# Side-chain variants of a minibinder against a histidine kinase domain

A histidine stood out on the target helix facing the binder, with arginines nearby and a pair of glycines further along. It belonged to a signal transduction histidine kinase dimerisation/phosphoacceptor domain-containing protein from Acidobacteriota.

Target sequence: MDEKNYVRAKSGEGMTEEESLRRIIADYERRLTEAADLVAHVRHEINNPLTGLMGQAQLMLREELSDSARRRVVTIEHLAGRIRDTVAELRDIQPPIPQATGSDTAPANSRQAGEERQTDTPLPQS

The starting design, an 87-residue minibinder, met this surface with its second and third helices.

Starting sequence: SRILRLLEVFLRDLERALREADDPEERRRLRQNIDMAEDEIDYIRRYGDVDEDDVFRGFEPYMEWFFERFPDDVSDDLRREYRRFRR

Predicted complex (target, then binder):
């Protein structure tokens, strides 16, 4: 144990370097979750019209169409499908599933708050 | 939610049809429908707040295609849930 001044400066500054790093990491984790939620929302807003567009193309292909019209509808369906496939790449950004007893049980995100490292003063957390 | 139930029943019937389908093009379209339904179901389960009529309009053509191409795989549950949206 150092002199009172050294100990007081270390304890009285409110946050150790380790506590600061934990808060920074937690903040980034929250930001990543928010970004993933935004990406999921935008993807859904794009997927809705794409689903309708591709479905309408499928129905048109069951009608009697000239060869030219059929080729155009096939091209439209293909292009919409390419857009959907590109947007689907964003599914991998989804936030981990919570620890609750959901239908999917394999998230690795269960505990991000290992903040009980202080022997004398617990980390401020809520 | 009614739309979630409809899509879940649709997915179930699509998966049954895929197990039985031999034609490569039909299998491709069934897989496409399954992927789209799974994606929307996952979204609804996670976020909950969707415009049900808008989602239905998107999937309606796929369901109509499925009814026409795989009539034997359309369950009574699917017909009932679909009817609730079509009137």

All structures and binding outcomes here were predicted by computer, not measured. Each round made substitutions in the incumbent, the best design so far, and was judged against it.

## Round 1: p.Tyr43Arg and p.Phe59Tyr

Together, p.Tyr43Arg and p.Phe59Tyr were predicted to weaken binding. Binder Tyr43, on helix 2, had rested against target Ala40, His41 and His44, and binder Phe59, on helix 3, against target Thr51. The variant could not be placed reliably, so its contacts were unknown and neither substitution could be blamed alone.

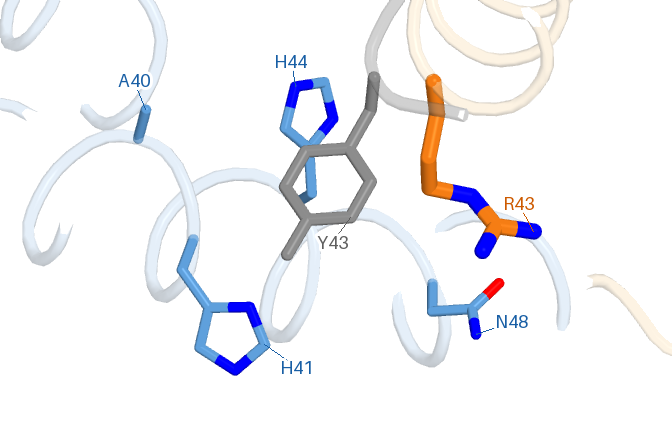
The p.Tyr43Arg site, with the old side chain gray, the new one orange, and target Ala40, His41, His44 and Asn48 blue. Only one of the repeated predictions is pictured each time, with dashes for its possible hydrogen bonds; the text goes by what most predictions agree on, which may be fewer bonds.

## Round 2: p.Asp35His

Predicted affinity was lower with p.Asp35His. On helix 2, binder Asp35 had formed salt bridges with target Arg84 and Arg91. Histidine removed the negative charge, but no dependable complex emerged to show whether that loss or the new ring mattered.

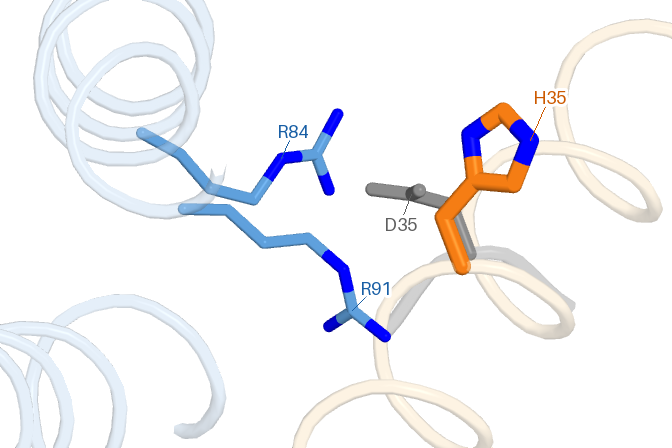
The p.Asp35His substitution beside target Arg84 and Arg91.

## Round 3: p.Tyr43Glu and p.Tyr47Phe

Combining p.Tyr43Glu with p.Tyr47Phe lowered predicted affinity. Binder Tyr47, a turn beyond Tyr43, had lain against target Asp37 and Ala40 and hydrogen-bonded to that aspartate. Phenylalanine lacked the donor hydroxyl, while glutamate removed the ring beside the target histidines. Either loss could have counted, as the new arrangement was uncertain.

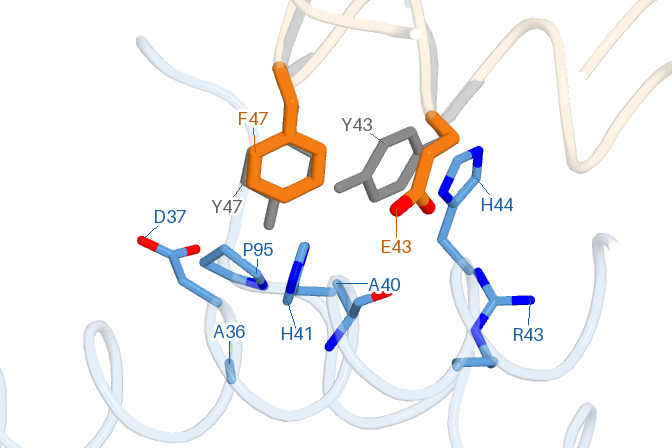
The p.Tyr43Glu and p.Tyr47Phe variant laid onto the earlier pose, near target Asp37, Ala40, His41 and His44.

## Round 4: p.Asp39Gln and p.Tyr43His

The variant carrying p.Asp39Gln and p.Tyr43His had lower predicted affinity. Binder Asp39, on helix 2, had paired with target Arg43 and hydrogen-bonded to target Asn47. Glutamine gave up the charge, and histidine offered a smaller, more polar ring than binder Tyr43. No trustworthy placement showed what either did.

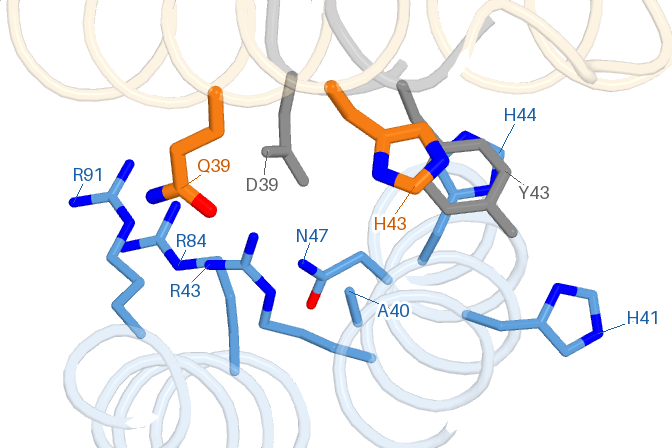
Substitutions p.Asp39Gln and p.Tyr43His among target His41, Arg43, His44, Asn47, Arg84 and Arg91.

## Round 5: p.Tyr43Gln

On its own, p.Tyr43Gln was predicted to weaken binding. The binder's position was again unresolved, but this time the loss traced to one residue. A flexible amide probably could not replace the broad aromatic face against target Ala40, His41 and His44, a reading consistent with the earlier arginine, glutamate and histidine variants.

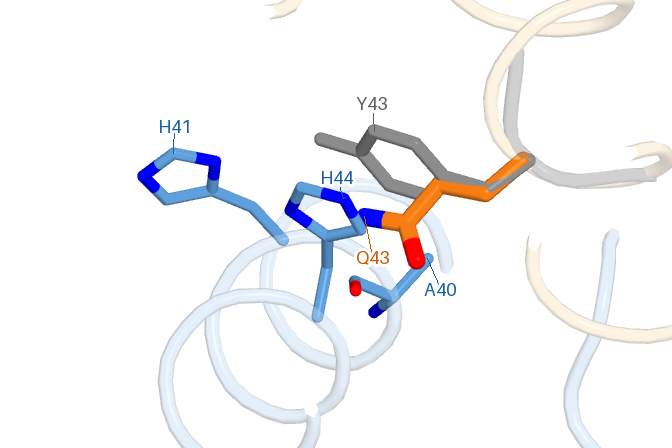
The p.Tyr43Gln variant overlaid on the earlier pose, with target Ala40, His41 and His44.

## Round 6: p.Gly58Asp and p.Phe59Val

Predicted affinity fell with p.Gly58Asp and p.Phe59Val. On helix 3, binder Gly58 had grazed target Thr51 and Gly52, while binder Phe59 leaned on that threonine. Aspartate may have crowded the helices, or valine may have left a gap; the model was too uncertain to say.

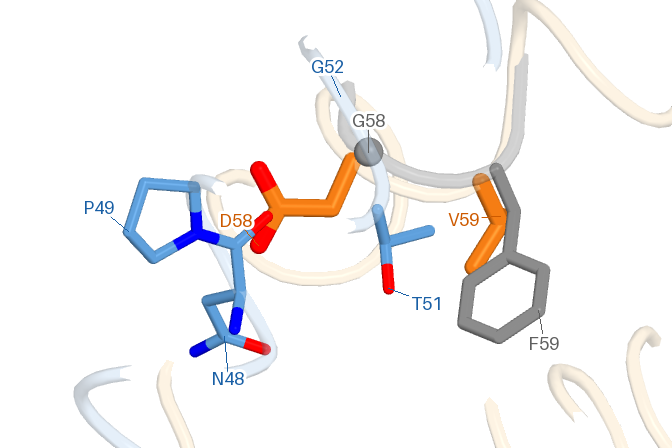
The p.Gly58Asp and p.Phe59Val variant on the earlier pose, with target Asn48, Pro49, Thr51 and Gly52.

## Round 7: p.Arg29Gln and p.Glu40Lys

The helix 2 substitutions p.Arg29Gln and p.Glu40Lys were predicted to weaken binding. Binder Arg29 had made a salt bridge to target Glu77 and a hydrogen bond to target Gln58, while binder Glu40 hydrogen-bonded to target His44. Glutamine could not supply that charge, nor lysine a side-chain acceptor, although no reliable structure confirmed either explanation.

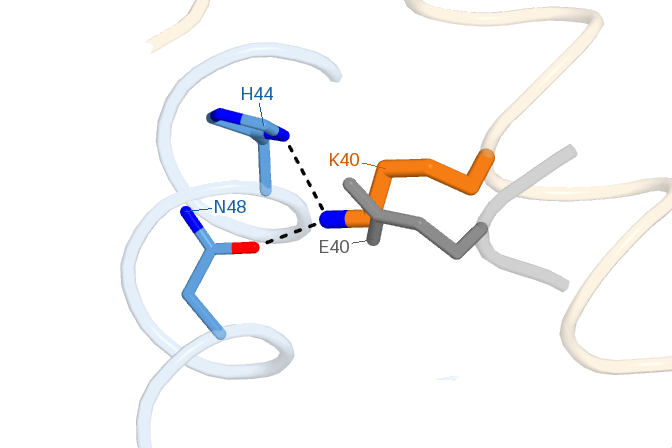
The p.Glu40Lys substitution with target His44 and Asn48.

## Round 8: p.Asp35Trp

With p.Asp35Trp, predicted affinity was about the same, and the incumbent stayed. The salt bridges to target Arg84 and Arg91 gave way to packing against target Arg84 and Ala88. The large indole plausibly made up for the lost charge in a way that histidine's smaller ring had not.

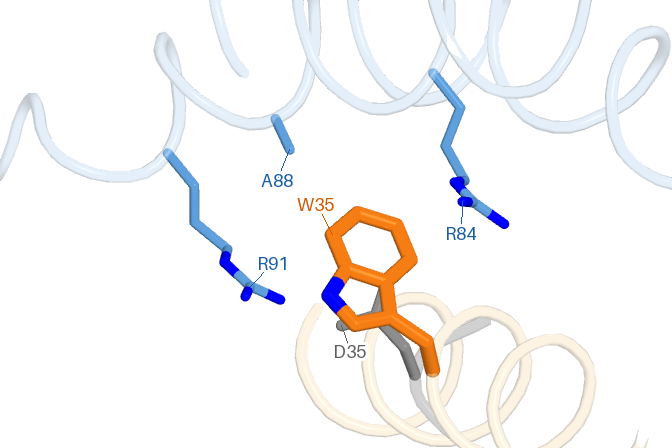
The p.Asp35Trp substitution alongside target Arg84, Ala88 and Arg91.

## Round 9: p.Arg29Lys and p.Tyr62Asp

The pair p.Arg29Lys and p.Tyr62Asp left predicted affinity essentially unchanged and was not kept. Binder Lys29 still touched target Gln58, without arginine's hydrogen bond or salt bridge. On helix 3, binder Tyr62 had covered target Thr51, Met54, Gly55 and Gln58, a patch that aspartate only skimmed. Binder Arg69 also left target Arg62. These losses did not explain the tie, but suggested that the tyrosine contributed little overall.

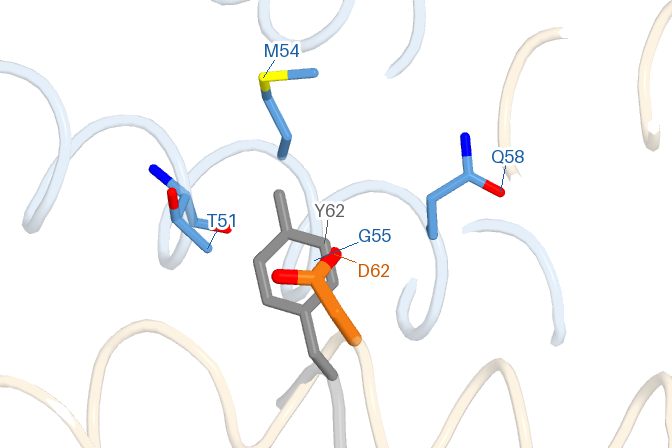
The p.Tyr62Asp substitution opposite target Thr51, Met54, Gly55 and Gln58.

## Round 10: p.Arg46Val

Predicted affinity hardly moved with p.Arg46Val, so the starting design remained the incumbent. Binder Arg46, late in helix 2, had hydrogen-bonded to Gln94 in a target loop. Valine found no lasting partner, and binder Trp65 lost its contact with target Arg62. Neither interaction seemed essential here.

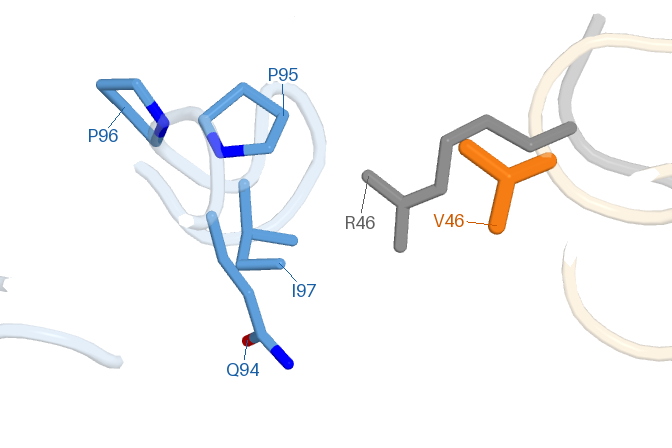
The p.Arg46Val substitution near target Gln94, Pro95, Pro96 and Ile97.

## Round 11: p.Tyr43Arg and p.Arg69Glu

Pairing p.Tyr43Arg with p.Arg69Glu gave lower predicted affinity. Binder Arg69, on helix 3, had sat against the like-charged target Arg62, so glutamate might have relieved repulsion. The complex was poorly defined, but any benefit was probably outweighed by losing binder Tyr43 from the target histidines.

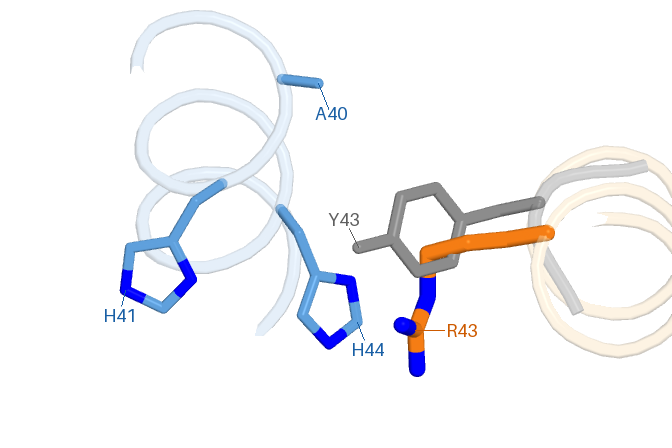
The p.Tyr43Arg substitution with target Ala40, His41 and His44.

## Round 12: p.Asp54Leu and p.Phe59Gln

Binding was predicted to weaken with p.Asp54Leu and p.Phe59Gln. Binder Asp54, on helix 3, had hydrogen-bonded to target Asn48, which a leucine side chain could not do. Glutamine removed the ring from target Thr51. No convincing placement emerged, and like the earlier losses involving binder Phe59, this one was confounded by a second substitution.

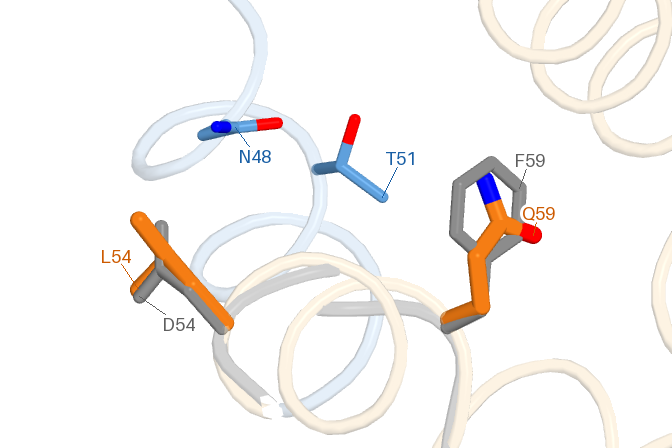
The p.Asp54Leu and p.Phe59Gln variant superposed on the earlier pose, with target Asn48 and Thr51.

## Round 13: p.Asp54Gln and p.Pro61Asn

Predicted affinity was higher with p.Asp54Gln and p.Pro61Asn, and both entered the incumbent. Binder Gln54 lay against target Asn48, with a hydrogen bond that now involved backbone. Binder Asn61 kept proline's contacts with target Gly55, Gln56 and Leu59, while binder Arg69 stopped packing against target Arg62. Glutamine's longer reach may have helped, or removing proline may have relaxed helix 3; the effects were not separated.

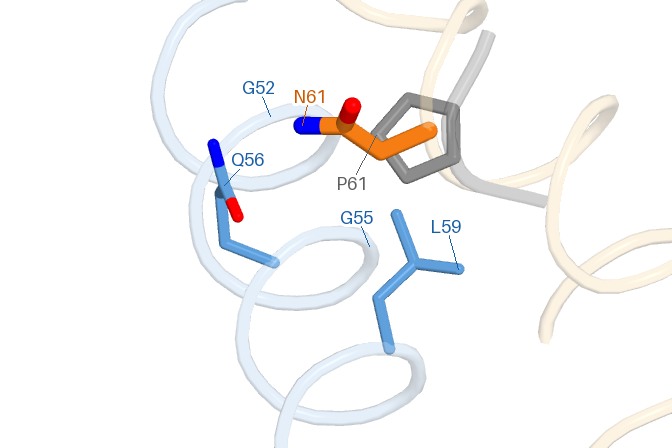
The p.Pro61Asn substitution facing target Gly52, Gly55, Gln56 and Leu59.

## Round 14: p.Tyr62Val

On its own, p.Tyr62Val was predicted to strengthen binding greatly, and it was carried forward. Valine retained packing against target Thr51 and Gly55 but relinquished target Met54 and Gln58. A compact hydrophobic group probably let helix 3 settle closer to the backbone exposed at that glycine. The aspartate of round 9 had also been small, but was charged and scarcely engaged the patch.

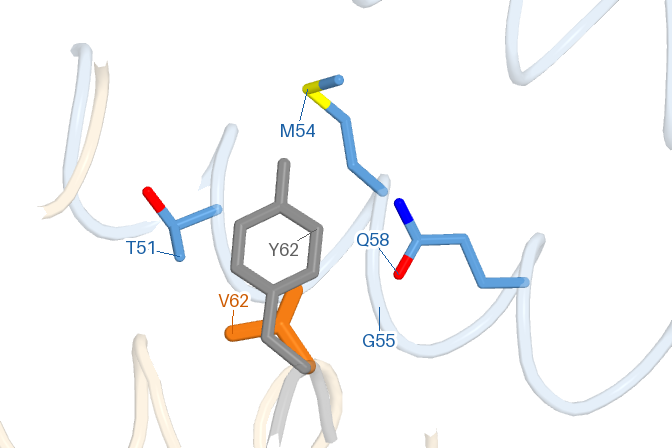
The p.Tyr62Val substitution opposite target Thr51, Met54, Gly55 and Gln58.

## Round 15: p.Asn33Tyr and p.Glu68Asp

Introducing p.Asn33Tyr and p.Glu68Asp made little difference to predicted affinity, and neither was retained. Binder Asn33, on helix 2, had hydrogen-bonded to target Gln58, which tyrosine merely brushed. On helix 3, binder Asp68 preserved glutamate's salt bridge to target Arg62. The binder shifted, gaining hydrogen bonds to target Glu45 and Gly52 while losing contacts at target Gly55, Glu77 and Arg84, perhaps an even trade.

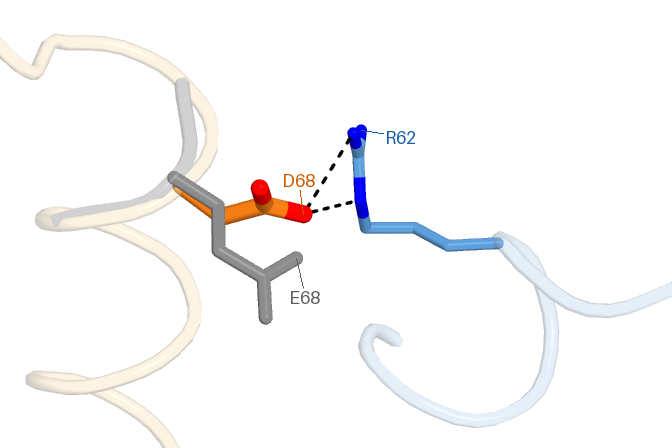
The p.Glu68Asp substitution beside target Arg62, with the old binder laid onto the new pose.

## Round 16: p.Arg28Lys and p.Val55His

Lower predicted affinity followed p.Arg28Lys and p.Val55His. Binder Arg28, on helix 2, had formed a salt bridge with target Glu77, which lysine did not maintain. On helix 3, binder His55 pressed against target His44, which valine had hardly reached. Hydrogen bonds appeared elsewhere to target His41, Asn48 and Gly52, but apparently did not offset the lost bridge or the cost of accommodating histidine.

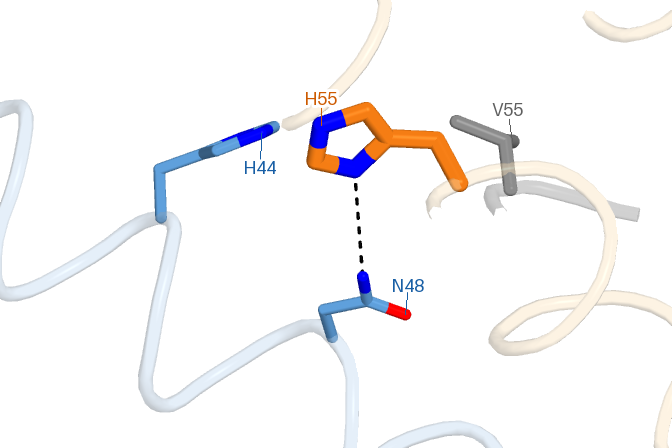
The p.Val55His substitution next to target His44 and Asn48.

## Round 17: p.Arg29Gln and p.Tyr47Ser

Together, p.Arg29Gln and p.Tyr47Ser lowered predicted affinity. Binder Gln29 replaced the salt bridge to target Glu77 with a hydrogen bond, and binder Ser47 lost tyrosine's hold on target Asp37 and Ala40. The binder also moved, gaining a hydrogen bond to target His41 and losing one to target Arg84. Either substitution could have been responsible.

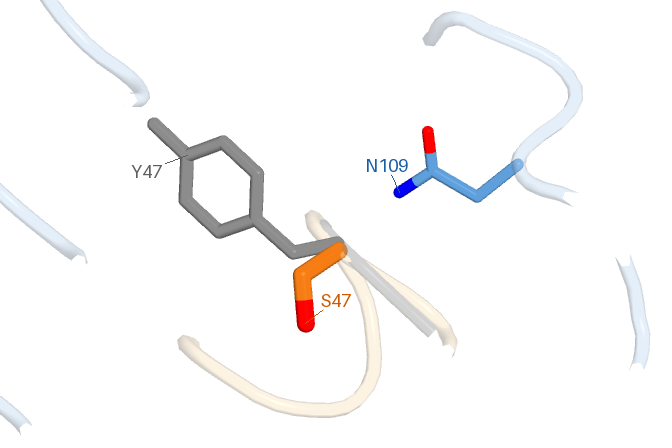
The p.Tyr47Ser substitution and target Asn109, with the old binder overlaid on the new pose.

## Round 18: p.Glu64Arg and p.Arg69Ala

The helix 3 substitutions p.Glu64Arg and p.Arg69Ala were predicted to strengthen binding, and both joined the incumbent. Binder Arg64 rested on target Leu59, as glutamate had. Alanine removed the positive charge beside target Arg62, which gained a backbone hydrogen bond with binder Glu68. Relief of repulsion was a plausible cause, although neither substitution was tested alone.

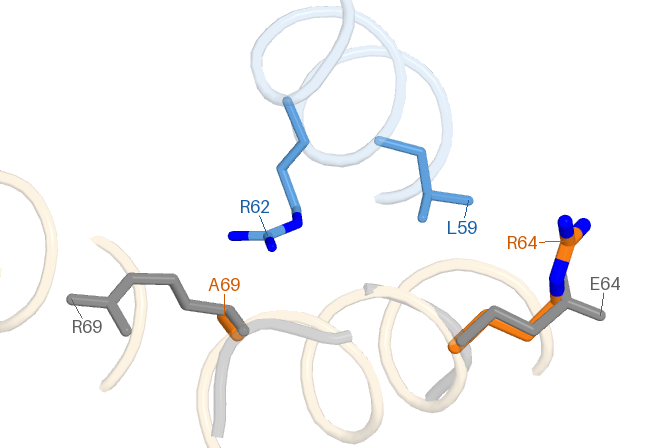
Substitutions p.Glu64Arg and p.Arg69Ala with target Leu59 and Arg62.

## Round 19: p.Met36Leu and p.Asp39Leu

Predicted affinity was lower with p.Met36Leu and p.Asp39Leu. On helix 2, binder Leu36 kept methionine's packing against target Thr51 and Arg84 but lost target Met54. In the incumbent, binder Asp39 had bridged target Arg43, Arg84 and Arg91 and hydrogen-bonded to target Asn47; leucine made only glancing contact. Leaving that basic cluster without its acid seemed the likelier cost.

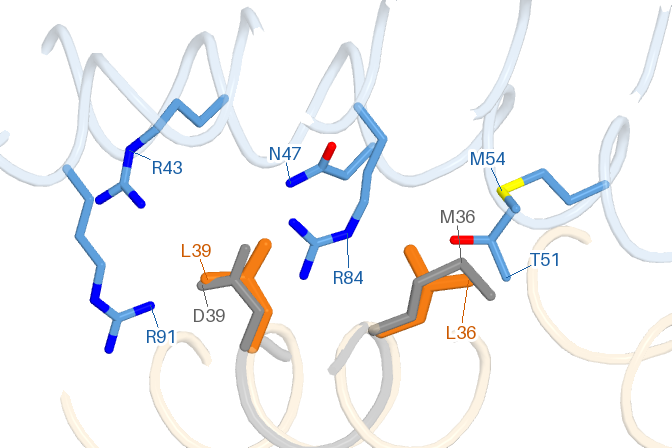
Substitutions p.Met36Leu and p.Asp39Leu amid target Arg43, Asn47, Thr51, Met54, Arg84 and Arg91.

## The final design and the target's preferences

The best design came from round 18 and carried p.Asp54Gln, p.Pro61Asn, p.Tyr62Val, p.Glu64Arg and p.Arg69Ala, all on helix 3. Its interface was confidently modelled, and its predicted affinity was far higher than the starting design's.

Final sequence: SRILRLLEVFLRDLERALREADDPEERRRLRQNIDMAEDEIDYIRRYGDVDEDQVFRGFENVMRWFFEAFPDDVSDDLRREYRRFRR

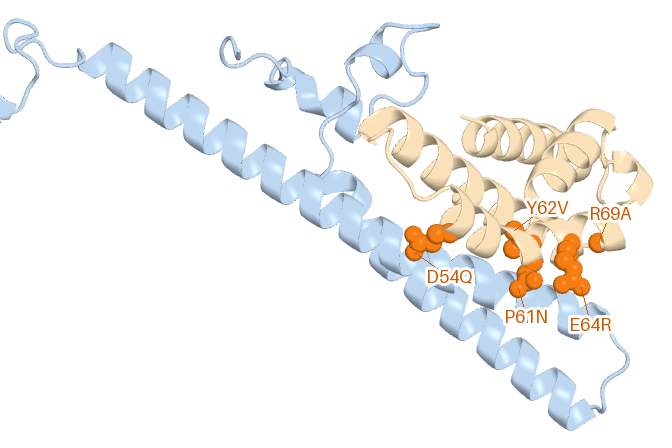
The final complex, target pale blue and binder pale orange, with side chains that differ from the start as orange spheres.

On binder helix 2, the predictions favored Tyr43 against the target histidines. Paired substitutions also supported keeping binder Asp39 among the target arginines, binder Tyr47 at target Asp37, and binder arginines near target Glu77. Binder position 35 accepted aspartate or tryptophan but fared worse with histidine, while binder Arg46 was replaceable.

On helix 3, the clearest predicted preference was for a compact hydrophobic residue, binder Val62, against target Thr51 and Gly55. Less directly, the predictions favored keeping binder Phe59, combining binder Gln54 with Asn61, and combining binder Arg64 with Ala69. Either acid at binder position 68 could pair with target Arg62. They argued against polar replacements for binder Tyr43, a bulky ring at binder position 62 and, more tentatively, removing the acid at binder position 39 or placing positive charge beside target Arg62.